# Designing a minibinder against a bacterial dUTPase

A tryptophan sits on a loop at one end of the site studied here, which continues past a tyrosine and across a set of strands bearing a methionine and an arginine. The target is deoxyuridine 5'-triphosphate nucleotidohydrolase (dUTPase) from Caulobacter vibrioides, and the binder is a 65-residue miniprotein. All structures and binding changes below are computed predictions, with no laboratory measurement behind them.

Target sequence: MSAIPAGLAIRFKRWEGNADLPVPAYATVGAAGFDLRAHVPDDAPIVLKPGARCMAPTGFSVAIPDGYEMQVRPRSGLALKNGVTVVNAPGTVDSDYRGQVCVLLINLGEEDFTIRRGDRIAQGVIAAAPQWPLVEVEDLDATERGAGGFGSTGV

Starting binder: MPDFDVTPEEEETLRWMARQLVRNLPDLGEAEFEEFADQTPFPSEDQRALFRVIFREARRRRRRQ

The binder's first helix runs past target residues W15, Y97, M55 and N88. Its second helix and the adjoining loops meet the strand carrying target R53, C54 and M55. Each round mutates the reference, meaning the best design so far, and is compared with it.

## Round 1: Q to L at position 39

The Q to L change at position 39 seems to help predicted binding. In the binder's second helix, Q39 donates a hydrogen bond to the backbone of target V47. Leucine gives that up and only brushes target I46, V47, L48, A52, R53 and C54, while binder W16 loses contact with target M55. The contacts do not explain the gain, though a nonpolar side chain may suit this largely hydrophobic patch. This variant becomes the reference.

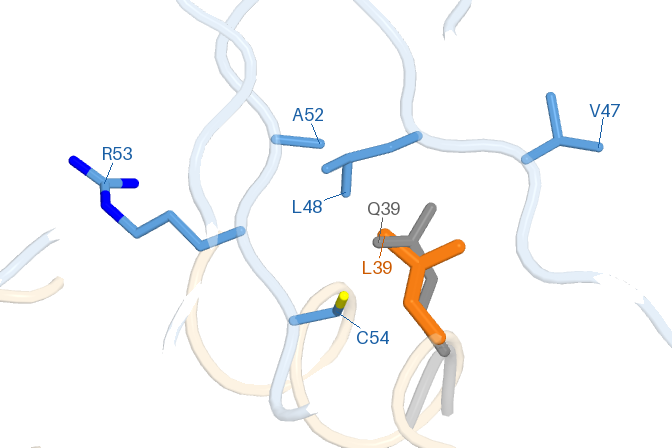
Q to L at position 39 beside target V47, L48, A52, R53 and C54, with the old side chain gray, the new one orange and target residues blue. Throughout, dashed lines are the polar contacts of just the one model drawn; the text counts only contacts that most of the models share.

## Round 2: W to H at position 16

Next is W to H at position 16. Predicted verdict: a large loss. From the first helix, binder W16 lies against target Y97 and C102. Histidine reaches only Y97, and binder E12 stops packing against target R98. The smaller, more polar ring probably covers too little of this surface, and W16 stays.

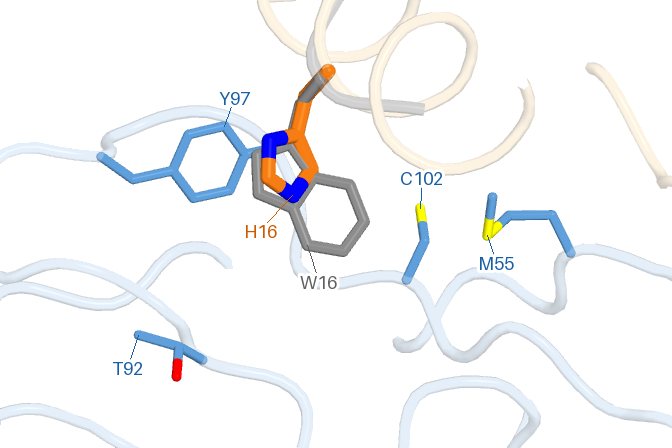
W to H at position 16, with target M55, T92, Y97 and C102.

## Round 3: E to Q at position 12

With E to Q at position 12, the binder is predicted to grip the target about as well as before. Binder E12, in the first helix, rests on target Y97, R98 and G99 and hydrogen bonds to the R98 backbone. Glutamine preserves all this and adds a bond to the G99 backbone. The negative charge therefore looks dispensable, but the reference keeps E12.

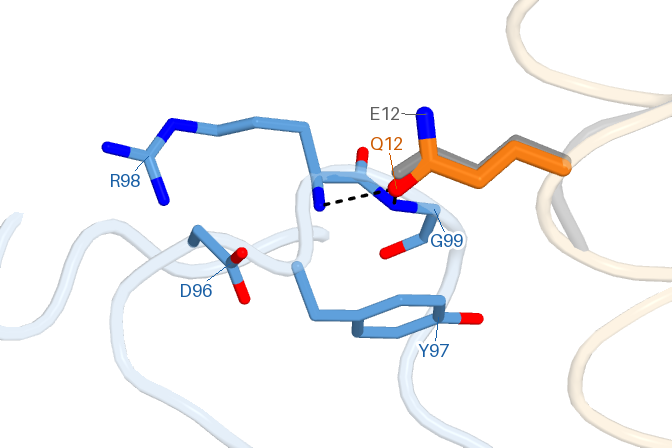
E to Q at position 12, with target D96, Y97, R98 and G99.

## Round 4: T to E at position 13, L to W at position 28, L to Q at position 39

The variant with T to E at position 13, L to W at position 28 and L to Q at position 39 is predicted to bind far more weakly than the reference. No reliable bound arrangement emerges. The mutations replace binder T13, which hydrogen bonds to the backbone of target Q100, enlarge loop residue L28 against target R53, and undo round 1. Their effects cannot be separated, and none is kept.

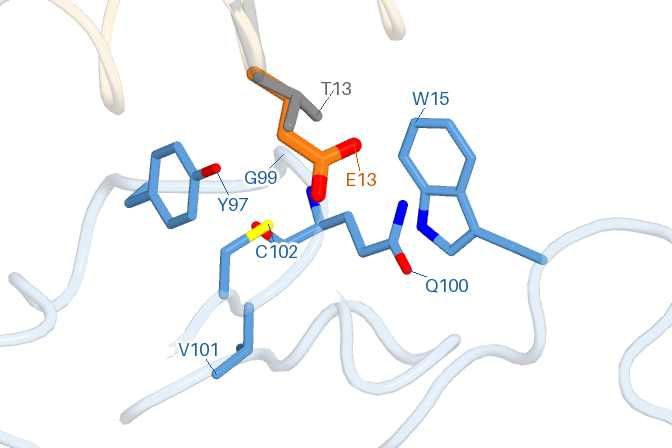
T to E at position 13, laid onto the earlier design's pose, near target W15, Y97, Q100 and C102.

## Round 5: E to P at position 10, L to F at position 21, L to G at position 28

The predicted outcome of E to P at position 10, L to F at position 21 and L to G at position 28 is a large loss of engagement. The model cannot place this variant with confidence. In the reference, binder E10 touches target W15, L21 meets target L104, and L28 leans on target R53. Proline might disturb the helix, phenylalanine might crowd it, or glycine might loosen the loop. The set is dropped.

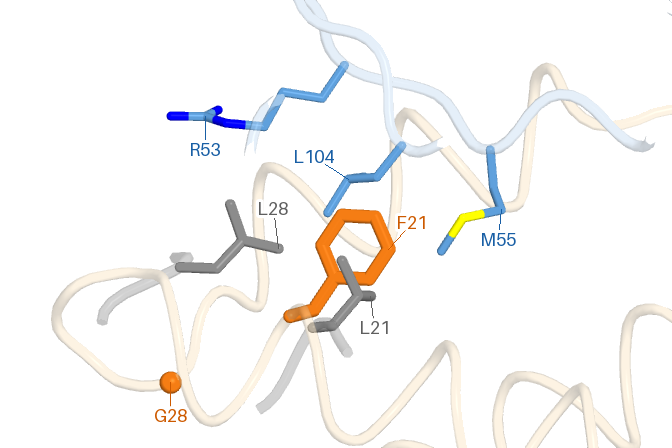
L to F at position 21 and L to G at position 28, laid onto the earlier design's pose, with target R53, M55 and L104.

## Round 6: M to Q at position 17

The M to Q change at position 17 seems to hurt predicted binding. Binder M17 extends from the first helix onto target M55 and C102, and glutamine touches the same residues. The difference is probably chemical: an amide gives up water to sit against these sulfur-containing side chains and gets little in return. M17 stays.

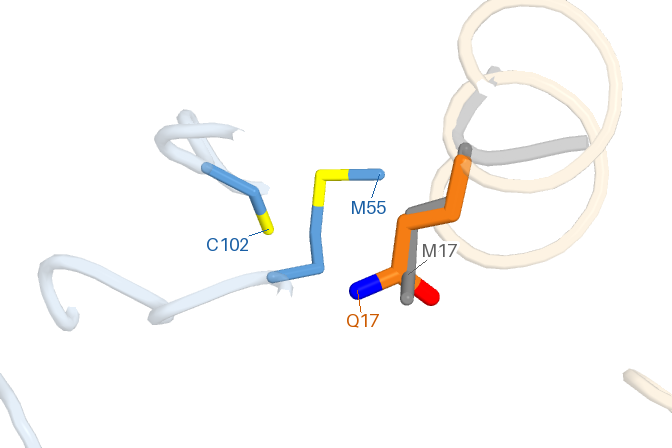
M to Q at position 17, with target M55 and C102.

## Round 7: L to F at position 39

Now consider L to F at position 39. Computed verdict: a large loss. Binder L39 only grazes the target strands around V47 and A52, yet phenylalanine leaves the complex without a dependable pose. Both residues are hydrophobic, so the ring's size or shape is the likely problem. Leucine is retained.

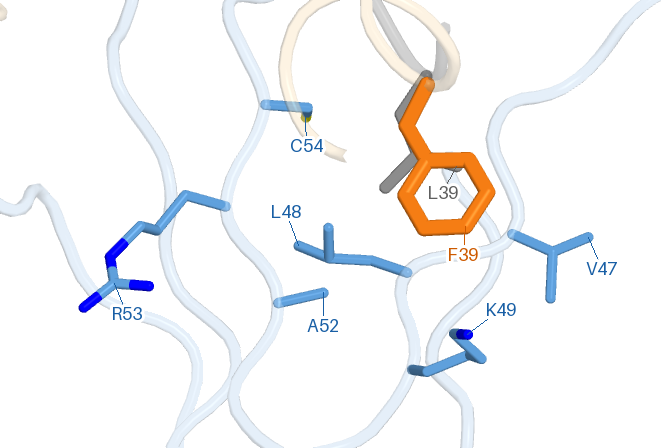
L to F at position 39, with target V47, L48, K49, A52, R53 and C54.

## Round 8: L to K at position 25

With L to K at position 25, the binder is expected to hold the target far less well. Binder L25, in the loop after the first helix, rests on target V87, whereas the lysine variant has no trustworthy placement. Target R53 is nearby, so repulsion between positive charges is a plausible cause. The mutation is discarded.

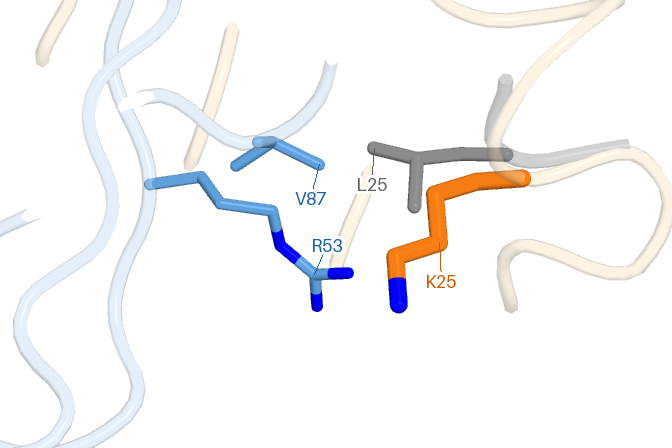
L to K at position 25, with target R53 and V87.

## Round 9: W to K at position 16

The variant with W to K at position 16 is a far weaker predicted binder than the reference. The tryptophan's packing against target Y97 and C102 gives way to an uncertain pose. Together with round 2, this suggests that the position needs a broad nonpolar face, which neither lysine nor histidine supplies. W16 remains.

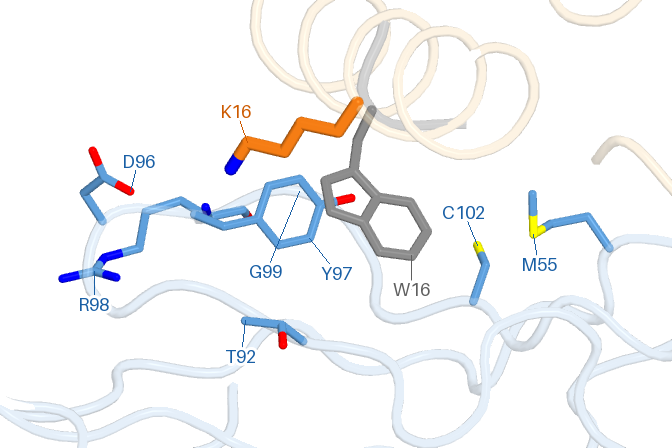
W to K at position 16, laid onto the earlier design's pose, near target M55, T92, Y97 and C102.

## Round 10: E to S at position 12

For engagement of the target, the modelled outcome of E to S at position 12 is a loss. Serine only skims target Y97 and G99, and the hydrogen bond to the R98 backbone disappears. Since glutamine is tolerated, reach appears to matter more than charge. The reference is unchanged.

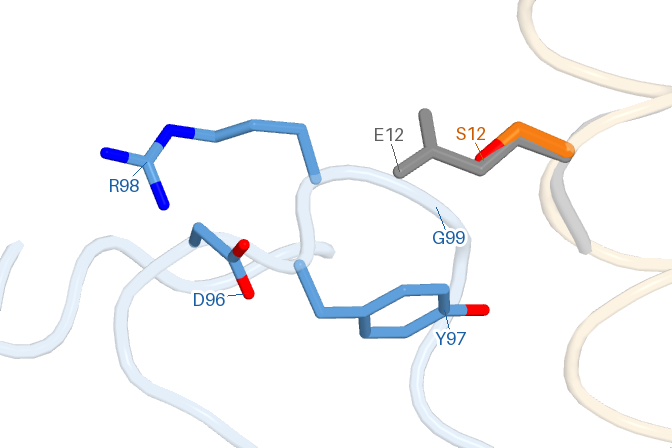
E to S at position 12, with target D96, Y97, R98 and G99.

## Round 11: E to H at position 12, E to M at position 35, F to Y at position 36

Together, E to H at position 12, E to M at position 35 and F to Y at position 36 seem to hurt predicted binding badly. No convincing complex results. In the reference, binder E12 bonds to the target R98 backbone, E35 grazes target A52, and F36 sits against target R53, C54, M55 and L104. A hydroxyl could be costly in that last spot, but no single mutation can be blamed. None is kept.

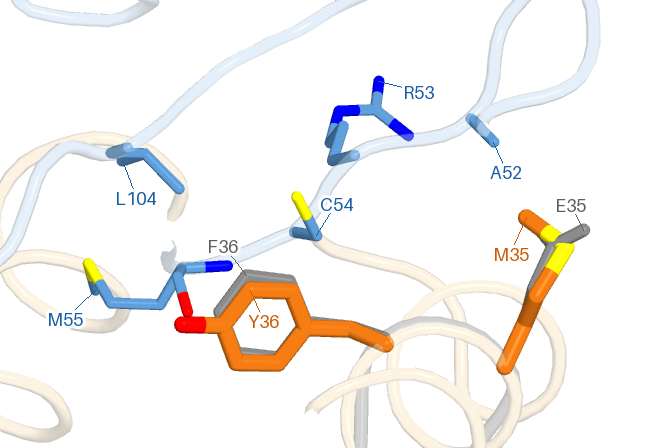
F to Y at position 36 and E to M at position 35, laid onto the earlier design's pose, with target A52, R53, C54, M55 and L104.

## Round 12: E to D at position 9

Here the mutation is E to D at position 9. Predicted verdict: neutral. Binder E9, near the start of the first helix, touches target W15. Aspartate keeps that contact and adds a salt bridge to target K13. An ion pair at the rim may earn little because water competes for both charges. The reference keeps E9.

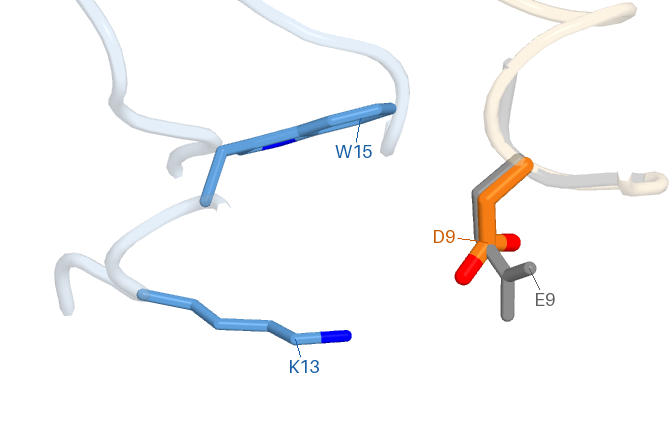
E to D at position 9, with target K13 and W15.

## Round 13: Q to N at position 20, E to M at position 32, F to L at position 36

With Q to N at position 20, E to M at position 32 and F to L at position 36, the predicted grip is far worse. The binder's position becomes uncertain. Binder Q20 had hydrogen bonded to target N88, which a shorter asparagine may not reach. E32 had just brushed target R53, and F36 had covered the surface around target M55. This round alone cannot say which mutation matters, and the set is dropped.

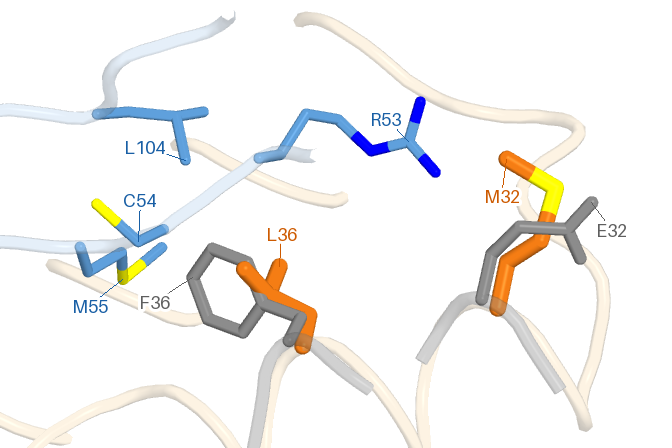
F to L at position 36 and E to M at position 32, with target R53, C54, M55 and L104.

## Round 14: E to I at position 9, L to T at position 21, L to Q at position 28

The variant carrying E to I at position 9, L to T at position 21 and L to Q at position 28 is computed to bind far more weakly than the reference. It finds no credible pose. The original residues touch target W15, L104 and R53, respectively. Making both leucines polar may strip away useful packing, though the isoleucine could also contribute. The reference stands.

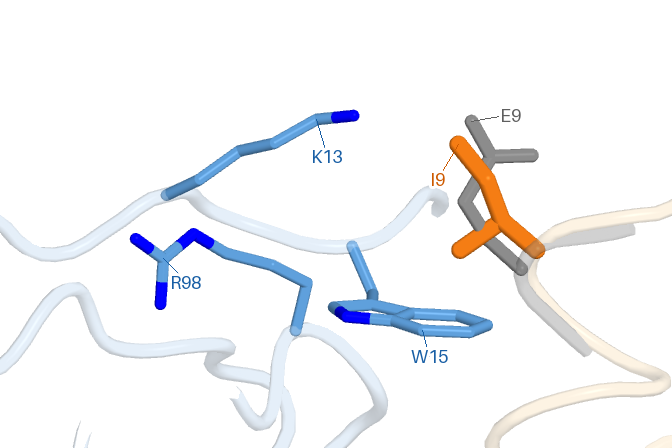
E to I at position 9, laid onto the earlier design's pose, with target K13, W15 and R98.

## Round 15: F to L at position 36

The predicted outcome of F to L at position 36 is improved engagement. From the second helix, binder F36 spans target R53, C54, M55 and L104, while leucine packs only against R53. However, binder Q20 and L21 now reach target M55, so the smaller side chain may let the first helix settle closer. This variant becomes the reference. The loss in round 13 now points to the other mutations there, or to the combination.

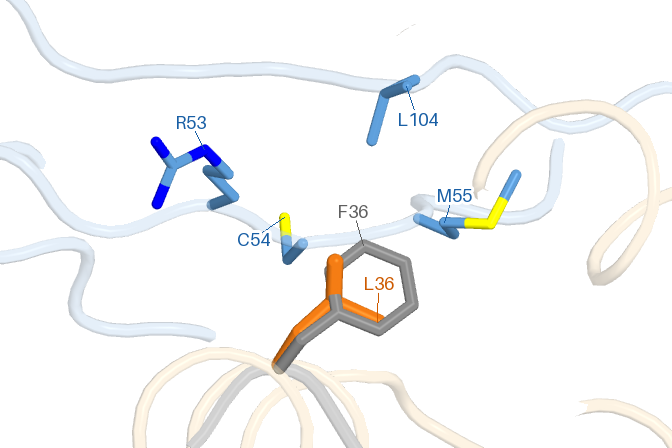
F to L at position 36, with target R53, C54, M55 and L104.

## Round 16: T to F at position 13

The T to F change at position 13 seems to hurt greatly in the prediction. Binder T13 fits against target Q100 and hydrogen bonds to its backbone, whereas the phenylalanine variant cannot be docked reliably. The ring lacks a hydroxyl and is probably too large for this spot. Threonine stays.

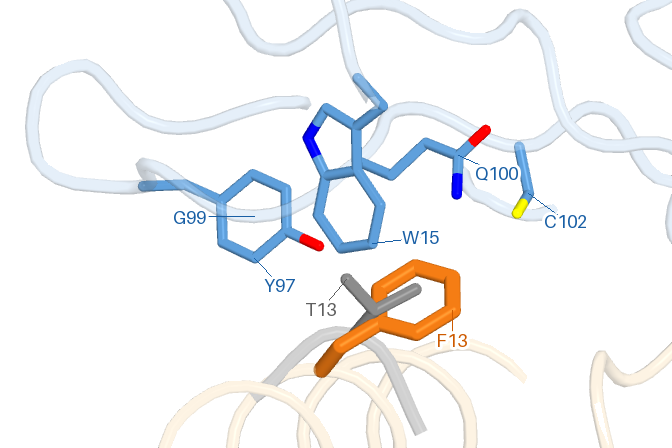
T to F at position 13, with target W15, Y97, G99, Q100 and C102.

## Round 17: E to L at position 9, N to A at position 24, L to E at position 25

This round combines E to L at position 9, N to A at position 24 and L to E at position 25. Predicted verdict: a gain. Binder L9 keeps the contact with target W15 and adds target R98. A24 trades the asparagine's packing on target N88 for glancing contact with V87, N88 and L104. Binder E25 still rests on target V87 and forms a salt bridge with target R53.

Meanwhile, binder E12 packs less against target R98 and G99, and binder Q20 leaves target M55. The salt bridge fits the charge argument from round 8, but no mutation is isolated, so the credit is shared. All three enter the reference.

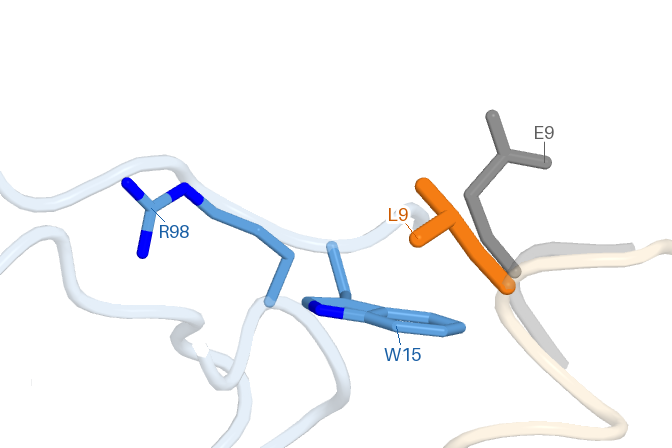
E to L at position 9, with target W15 and R98.

## Round 18: E to L at position 32

With E to L at position 32, the modelled grip is about the same. Binder E32, in the second helix, hardly meets target R53, and leucine only grazes target G51 and R53. Binder L39 gains packing on target I46 without evident benefit. Position 32 appears peripheral, and the glutamate stays.

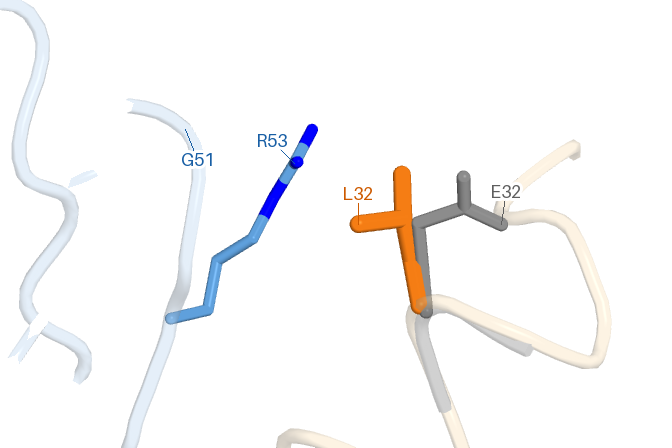
E to L at position 32, with target G51 and R53.

## Round 19: T to F at position 40

The variant with T to F at position 40 is a weaker predicted binder than the reference. Binder T40, in the loop after the second helix, packs against target M55 and hydrogen bonds to its backbone. Phenylalanine loses that bond but spreads across target M55, A56, P57 and C102. Binder P41 exchanges target I46 for target P41, while binder L39 gains target I46 and binder E12 regains target R98. The added packing apparently cannot repay the lost bond and these shifts, so T40 stays.

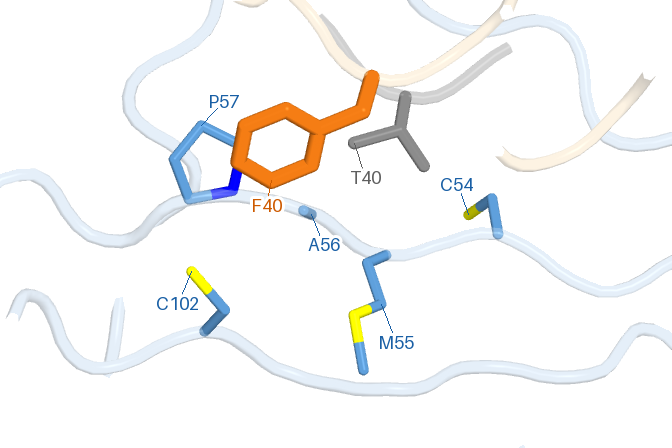
T to F at position 40, with target C54, M55, A56, P57 and C102.

## The resulting design

The best design overall comes from round 17. It carries E to L at position 9, N to A at position 24, L to E at position 25, F to L at position 36 and Q to L at position 39. Its interface is modelled with confidence, and its predicted binding is far better than that of the starting design.

Final binder: MPDFDVTPLEEETLRWMARQLVRAEPDLGEAEFEELADLTPFPSEDQRALFRVIFREARRRRRRQ

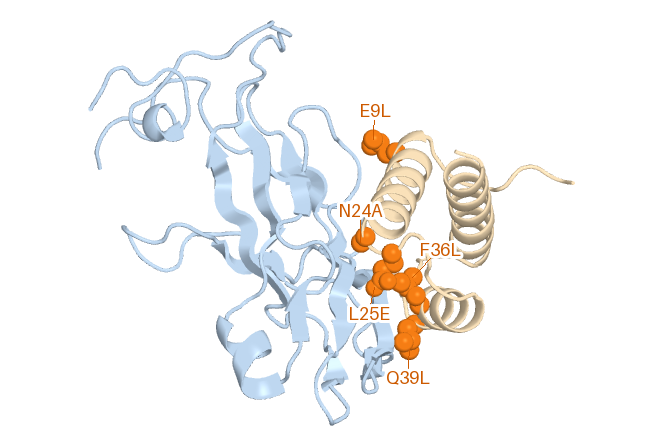
The whole final complex, with the target pale blue, the binder pale orange and side chains that differ from the start as orange spheres.

## What this target wants from a binder

The predictions favor a nonpolar center, with tryptophan at binder position 16 against target Y97 and C102, and methionine at 17 against target M55 and C102. They also favor polar side chains that bond to the target backbone: threonine at 13 for Q100, threonine at 40 for M55, and a long glutamate or glutamine at 12 for R98. Binder Q20, L21 and L28 keep their contacts with target N88, L104 and R53, though none is tested alone.

At binder positions 36 and 39, the predictions prefer leucine to phenylalanine. Glutamate at 25, paired with target R53, is favored as part of a set with leucine at 9 and alanine at 24. Position 32 looks tolerant.

The changes to avoid, by these predictions, are lysine at 25, histidine or lysine at 16, glutamine at 17, a short side chain at 12, and phenylalanine at 13, 39 or 40. On this surface, the predictions reward suitable size and chemistry more than added contact.